# Redesigning a nanobody against a DUF3299 domain-containing protein from Aliidiomarina

Target sequence: MIFQRSLVGLALLVFAGLQPLYADEKVYSIEWEDLMPAHILQMLDDIPMVEHDYSEDATDPFTDDWEDPYADAWNEILTSTEVVDAYENNIIRLPGFVVPLDVDDDQRVLSFFIVPYFGACIHVPPPPPNQLIYVADVDNAPPLRVESMYTAFWFTGRLKISEKQHDMGHAAYSMELLEMEKYQF

Starting nanobody, numbered sequentially along the chain: QVQLVESGGGSVQAGGSLRLSCAASGNTSRLLAMGWFRQGPGKEREGVASIITSGGSTYYTDSVKGRFTISQDNAKNTIYLQMNSLKPEDTAMYFCAGMVFAFSDLLSPRYYYYWGRGTQVTVSS

In silico complex, binder last:
């Protein structure tokens, strides 16, 4: 038996074992608005710009007698738990920030929300429930600490429709995390 | 209710500088972010720069990076746009806008509810 046969056979086996875990599945790069229901997006588009060509009018919006005619629409946009199911069980990729939820004694993050921008849920009220994603399992994340909340990441994972209520916010989505990369801007 | 009032526009030669101001008044605690947008003749409004009011994170469209700087003075509820190395293509009506809820695209006009009337910037060659 010639030694060269053994080397060729071994090399083929090694290459066959190096495929990525999700190489056969399409990854949908999405934006946060893709997770917002079409009728909510339409409500956003139907709200006109607030013009201030009223400086000489009794209807000045800086007086106590002016009311916002779109307050009910804004309240629905901000509180809706309605979801988009087009990407359910698909692998998605989107950018965001980590908001720690469960943290161990060493300041390691055990679970988190993905939020669209830094400061959401922390310095300002949480985003609408369809603009929050819960991650319960950090096995595929880099070692996250509480200070990781200051870093933008790309999140790749399987999207689920699953609600998570927490003091920090209410998520209408969850993700089975597959990959997490620092956002290079 | 929030009112946004821009000032500081004008005419300048190419290579010059201008500083825009936007004073916010009313129930400003609703504002999660503020931004500068611009619209040239016959064009759609486009995002220029934005700032998250809490924490001060800033975002810029590519064509203005290194030339424009957005900043805020929270004591005055005012944002600024320092525009340096101005080019004729920067000529536009510049609008201040306020965002009331969280979205990832801080340069998309879709997600901004409150708007000023705008201030004209004209850059001559």

All structures and changes in binding described here are computational predictions, with no measurement to confirm them.

## Round 1: Ile52Tyr, Ser54Arg and Tyr114Ser

The binder takes tyrosine in place of Ile52 and arginine in place of Ser54, both in CDR2, and serine in place of Tyr114 in CDR3. Against the starting design, our baseline, this variant is predicted to lose on affinity. Neither settles into a reliable pose on the target, so contacts cannot explain the difference. The swaps are dropped.

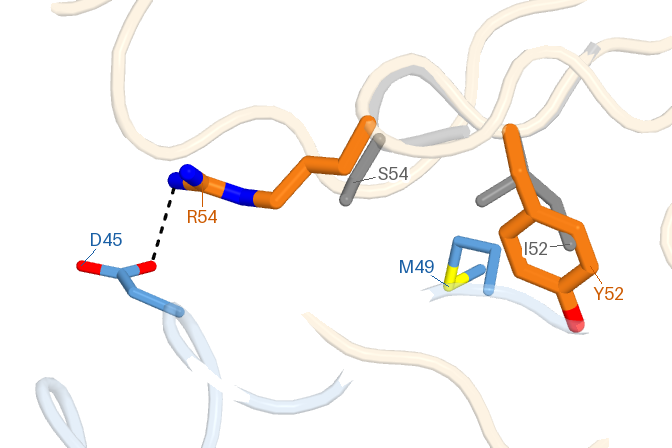
Ser54Arg and Ile52Tyr near the target's Asp45 and Met49, with the old binder overlaid on the new pose, old side chains in gray, new ones in orange and target residues in blue. Dashes in these pictures mark polar contacts in a single prediction; only those that persist from model to model count as bonds in the text.

## Round 2: Phe101Tyr, Ala102Leu and Ser104Ala

CDR3 receives tyrosine in place of Phe101, leucine in place of Ala102 and alanine in place of Ser104. The variant's predicted binding outperforms the baseline.

A well-defined pose now appears. Tyr101 rests against the target's Trp74 and Leu78, and Ala104 against its Trp32 and Pro116. Leu102 touches the target's Tyr117 and Val124, and its backbone hydrogen-bonds to Tyr117. These surfaces are largely nonpolar, so the greasier side chains at 102 and 104 plausibly suit them, although no single swap can take the credit. All three enter the baseline.

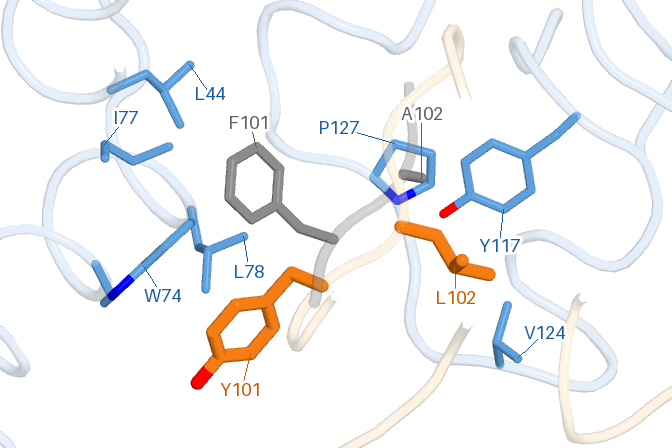
Phe101Tyr and Ala102Leu with the target's Trp74, Leu78, Tyr117 and Val124.

## Round 3: Tyr59Ile, Leu107Arg and Tyr113Glu

Isoleucine goes in place of Tyr59 in CDR2, with arginine in place of Leu107 and glutamate in place of Tyr113 in CDR3. The modelled complex binds far less tightly than the baseline.

Tyr59 and Leu107 have no consistent contact to give up. Tyr113, however, lies against the target's Ile47, Val50, Asp68 and Trp74, hydrogen-bonds to Asp68 and pairs backbones with Val50. The variant has no dependable pose. A negative charge among nonpolar residues and beside an aspartate is a likely cause, though the other swaps may contribute. None is kept.

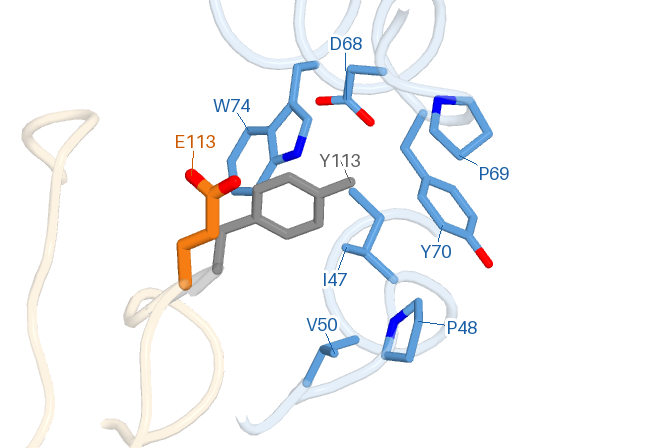
Tyr113Glu among the target's Ile47, Val50, Asp68 and Trp74.

## Round 4: Arg110Lys

With lysine in place of Arg110 in CDR3, affinity is estimated to be far lower than that of the baseline.

Arg110 forms salt bridges with the target's Glu33 and Asp45 while leaning on its Leu41 and Leu44. With lysine, the pose becomes uncertain. Both residues are positive, so charge alone seems insufficient: arginine's broad guanidinium group can probably span two acids in a way that a single amine cannot. Arginine stays.

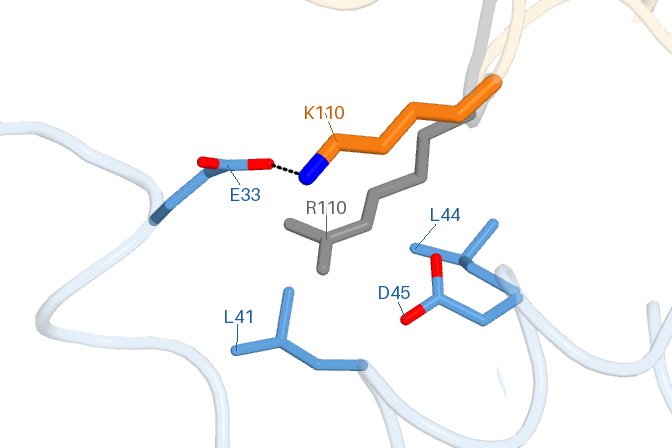
Arg110Lys beside the target's Glu33, Leu41, Leu44 and Asp45.

## Round 5: Asp105Arg

Now, when it comes to arginine in place of Asp105 in CDR3, predicted binding gets worse.

Asp105 makes no lasting contact, whereas arginine forms salt bridges with the target's Glu31 and Glu33. The contacts therefore do not explain the loss. In general, exposed ion pairs can cost as much in shed water and lost flexibility as they return. The baseline keeps aspartate.

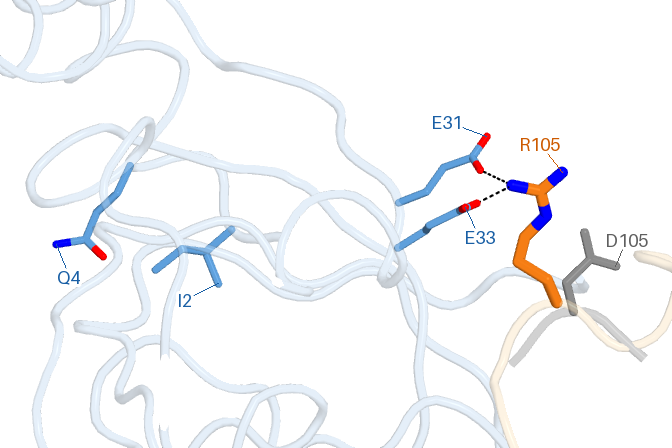
Asp105Arg near the target's Glu31 and Glu33.

## Round 6: Tyr114Phe

CDR3 takes phenylalanine in place of Tyr114. Against the baseline, the variant ties on predicted affinity.

Either ring sits against the target's Val50, which suggests that the hydroxyl adds little. With no advantage to the swap, tyrosine remains.

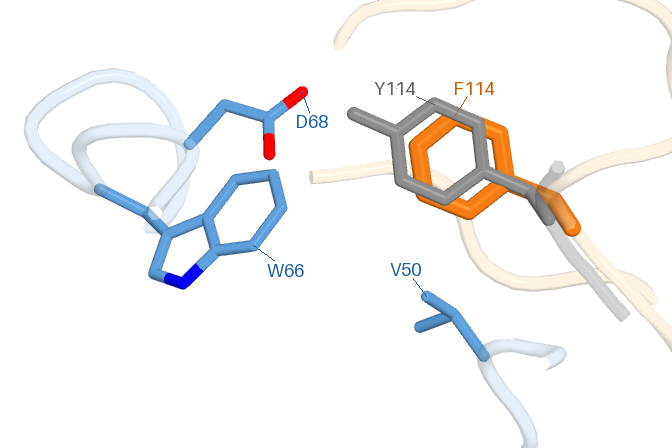
Tyr114Phe with the target's Val50, Trp66 and Asp68.

## Round 7: Leu102Trp

With tryptophan in place of Leu102 in CDR3, modelled binding underperforms the baseline.

Leucine fits against the target's Tyr117 and Val124, with a backbone hydrogen bond to Tyr117. The tryptophan variant cannot be placed reliably. Its large, rigid indole may be too bulky for this spot, even though it is hydrophobic. Leucine is retained.

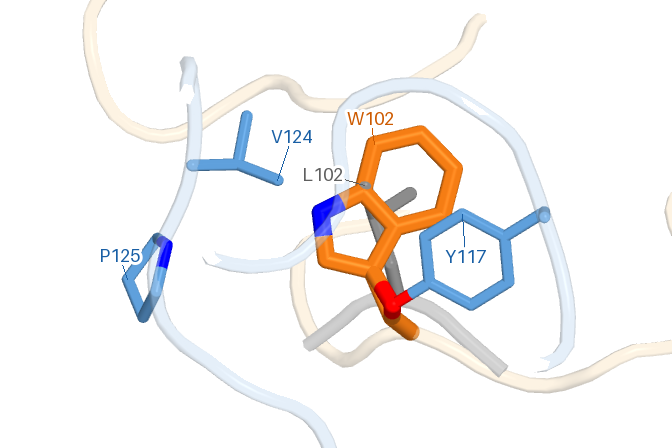
Leu102Trp beside the target's Tyr117, Val124 and Pro125.

## Round 8: Gly55Thr

CDR2 receives threonine in place of Gly55. The resulting complex is predicted to bind more tightly than the baseline.

Glycine has no side chain and no persistent contact here. Threonine reaches the target's Phe118 and His123, and probably helps by laying a small side chain against their rings. Thr55 is carried forward.

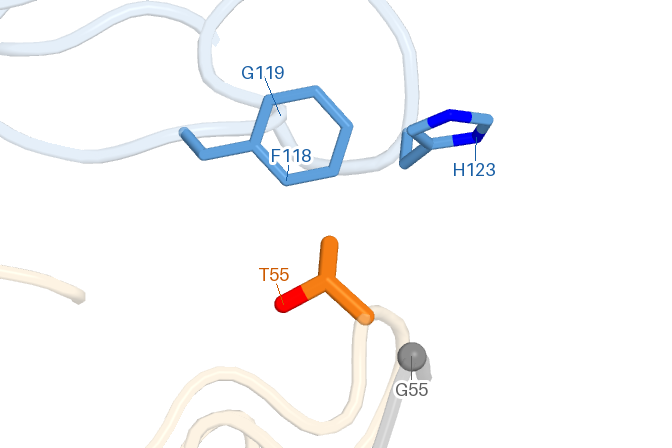
Gly55Thr with the target's Phe118, Gly119 and His123.

## Round 9: Tyr113Met

With methionine in place of Tyr113 in CDR3, affinity is estimated to be lower than that of the baseline.

Methionine preserves the backbone pairing with the target's Val50 and the contact with its Trp74, but loses tyrosine's packing against Ile47 and Val50. Elsewhere, the binder's Leu102 regains a backbone hydrogen bond to the target's Tyr117, while Ile52 loses touch with that residue. A flexible chain seems to cover this patch less well than a flat ring. The swap is dropped.

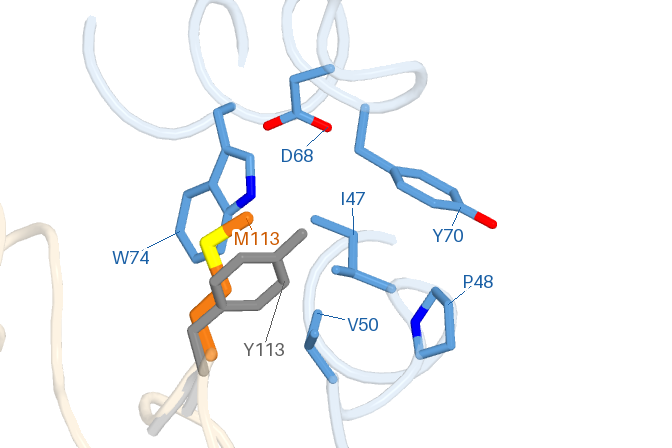
Tyr113Met among the target's Ile47, Val50, Asp68 and Trp74.

## Round 10: Ser54Asn, Thr55Asp and Phe103Met

Now, when it comes to asparagine in place of Ser54 and aspartate in place of Thr55 in CDR2, plus methionine in place of Phe103 in CDR3, computed binding gets much worse.

Both new CDR2 residues hydrogen-bond to the target's His123, Asn54 to its backbone, but Thr55's packing against Phe118 and His123 disappears. Phe103 nestles among the target's Met36, Leu44, Trp74 and Ile77; methionine keeps the last two and adds Pro128. The binder's Ala104 also leaves the target's Trp32. A few contacts form elsewhere, yet the lost nonpolar packing apparently matters more. Blame cannot be pinned on one swap, and all three are discarded.

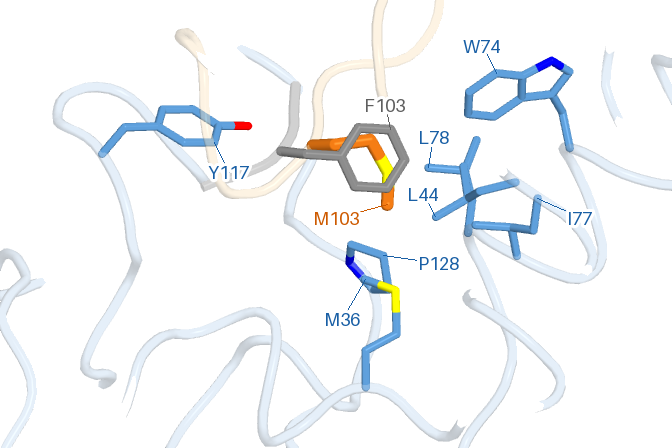
Phe103Met surrounded by the target's Met36, Leu44, Trp74, Ile77 and Pro128.

## Round 11: Ser54Arg

CDR2 takes arginine in place of Ser54, this time alone. Against the baseline, the variant is predicted to win on affinity.

Serine only grazes the target's His123 and Val124. Arginine hydrogen-bonds to the His123 backbone and lies along Val124, although the binder's Arg110 loses contact with the target's Leu44. Asn54 also bonded to that backbone, so the long chain's packing may be the useful part. The same swap was in the losing variant of round 1, which shows that a verdict on a group need not hold for each member on another background. Arg54 joins the baseline.

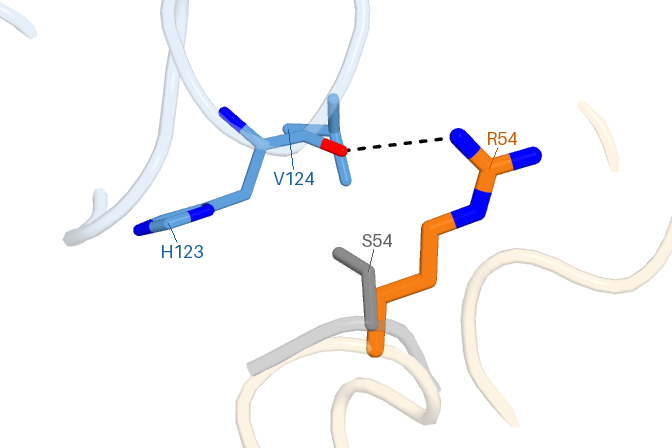
Ser54Arg beside the target's His123 and Val124.

## Round 12: Leu102Thr, Arg110Lys and Tyr111Phe

CDR3 receives threonine in place of Leu102, lysine in place of Arg110 and phenylalanine in place of Tyr111. Predicted binding underperforms the baseline by a wide margin.

Thr102 keeps the target's Tyr117 but trades Val124 for Pro125, Pro126 and Pro127, hydrogen-bonding to the Pro125 backbone. Lys110 holds the target's Glu33 but loses Asp45 and Leu41. Phe111 keeps the target's Leu44 and adds Met36, but cannot make tyrosine's hydrogen bond to Glu33. Round 4 makes lysine a strong suspect, and the other swaps cannot be judged separately. The baseline stands.

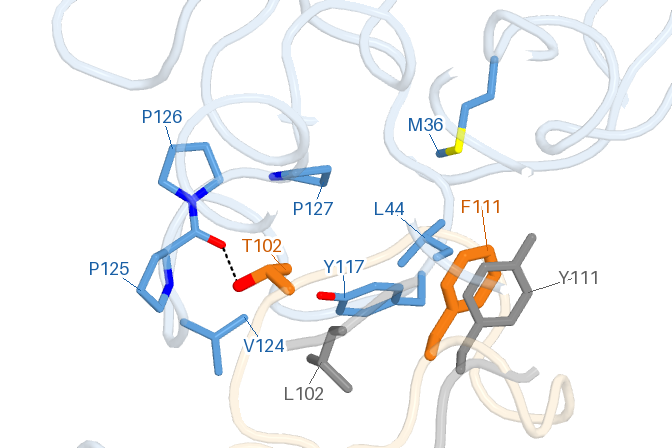
Leu102Thr and Tyr111Phe with the target's Met36, Leu44, Tyr117, Val124 and Pro125.

## Round 13: Tyr101Val

With valine in place of Tyr101 in CDR3, the modelled complex binds more tightly than the baseline.

Tyrosine touches the target's Trp74 and Leu78, while valine touches Trp74 and Pro128. Other contacts appear too: the binder's Val100 meets the target's Trp74, its Gln1 meets Trp66, and its Arg30 forms a salt bridge with Asp68. The smaller side chain may let the binder seat itself more closely. Val101 is carried forward.

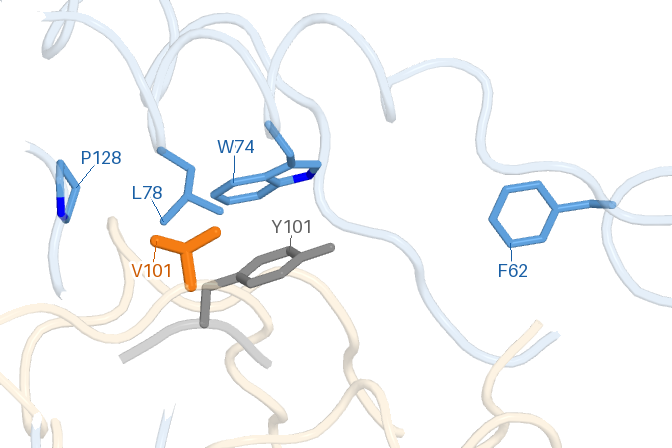
Tyr101Val near the target's Trp74, Leu78 and Pro128.

## Round 14: Tyr113Val

With valine in place of Tyr113 in CDR3, affinity is estimated to be far lower than that of the baseline.

The backbone pairing with the target's Val50 and the contact with its Trp74 survive. Gone are the packing against Ile47, Val50, Asp68 and Tyr70 and the hydrogen bond to Asp68. Valine is presumably too short to cover this surface, which would also explain why it costs more than methionine did. Tyrosine stays.

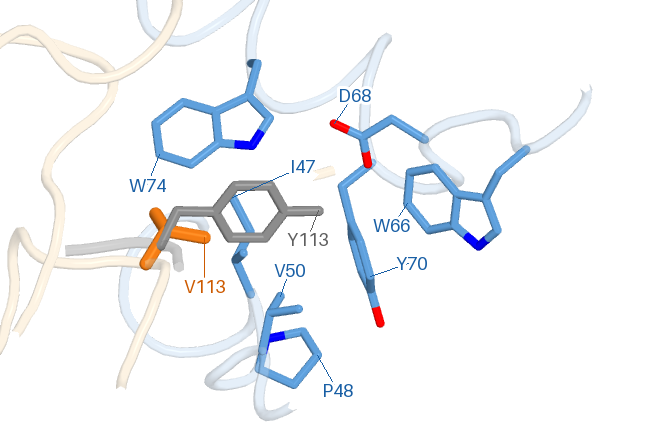
Tyr113Val among the target's Ile47, Val50, Asp68, Tyr70 and Trp74.

## Round 15: Tyr111Lys

Now, when it comes to lysine in place of Tyr111 in CDR3, predicted binding gets much worse.

Tyrosine hydrogen-bonds to the target's Glu33 and rests on its Leu44. Lysine makes a salt bridge to Glu33 but gives up Leu44, and the neighboring Arg110 loses the target's Leu41. Despite a few new contacts elsewhere, the ion pair seems a poor exchange for this packing. The swap is dropped.

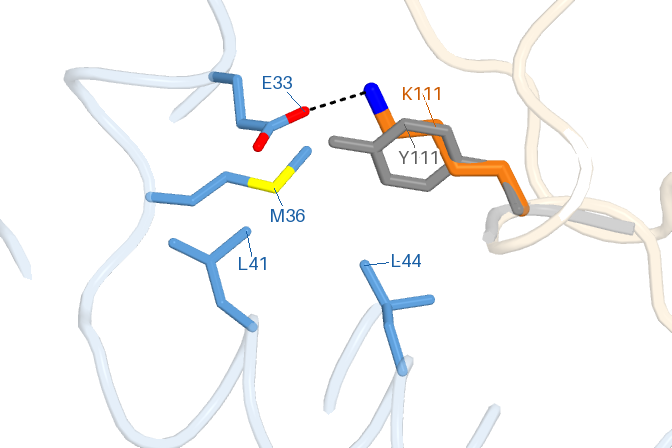
Tyr111Lys with the target's Glu33, Leu41 and Leu44.

## Round 16: Ala104Glu

CDR3 takes glutamate in place of Ala104. Against the baseline, the variant is predicted to lose heavily on affinity.

Both side chains touch the target's Trp32 and Pro116, so the contacts alone do not explain the result. Glutamate probably presses a larger, charged group into a nonpolar site with no partner to neutralize it. Alanine is retained.

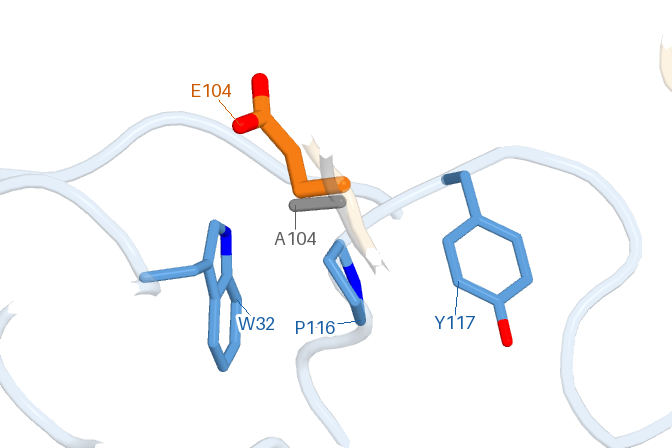
Ala104Glu beside the target's Trp32, Pro116 and Tyr117.

## The resulting design

The best design overall is the baseline from round 13: QVQLVESGGGSVQAGGSLRLSCAASGNTSRLLAMGWFRQGPGKEREGVASIITRTGSTYYTDSVKGRFTISQDNAKNTIYLQMNSLKPEDTAMYFCAGMVVLFADLLSPRYYYYWGRGTQVTVSS

It differs from the start at Arg54, Thr55, Val101, Leu102 and Ala104. Its predicted binding is far better, and its interface is modelled with confidence.

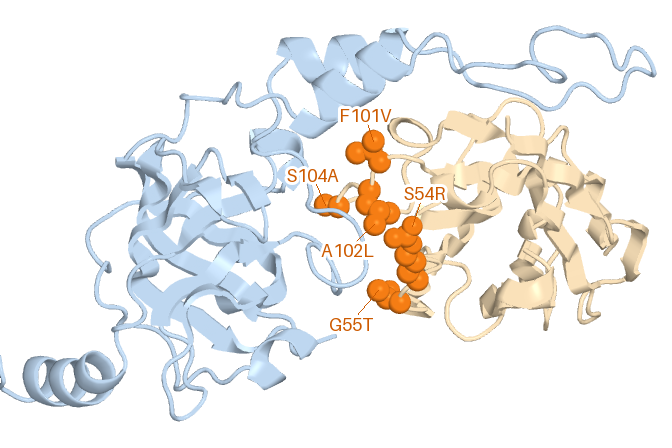
The whole final complex, with the target in pale blue, the binder in pale orange and side chains that differ from the start as orange spheres.

## What this target wants from a binder

The predictions favor a CDR3 with nonpolar side chains of well-matched size. That means compact valine at 101 against the target's Trp74 and Pro128, leucine at 102 against Tyr117 and Val124, and small, uncharged alanine at 104 against Trp32 and Pro116. Phe103, against the target's Met36, Leu44 and Ile77, also looks worth keeping, though it was never varied alone.

They also favor residues that combine packing with polar bonds. Arg110 bridges the target's Glu33 and Asp45, Tyr111 links its Glu33 and Leu44, and Tyr113 covers the patch around its Val50, Asp68 and Trp74. Position 114 accepts tyrosine or phenylalanine, and the framework's Trp115 extends the backbone pairing along the target's Val50 and His52. In CDR2, arginine at 54 and threonine at 55 add contact with the target's Phe118, His123 and Val124.

The models argue against tryptophan at 102, glutamate at 104, arginine at 105, lysine at 110 or 111, and giving up the ring at 113. Across these rounds, they favor preserving nonpolar packing over trading it for a new salt bridge or hydrogen bond.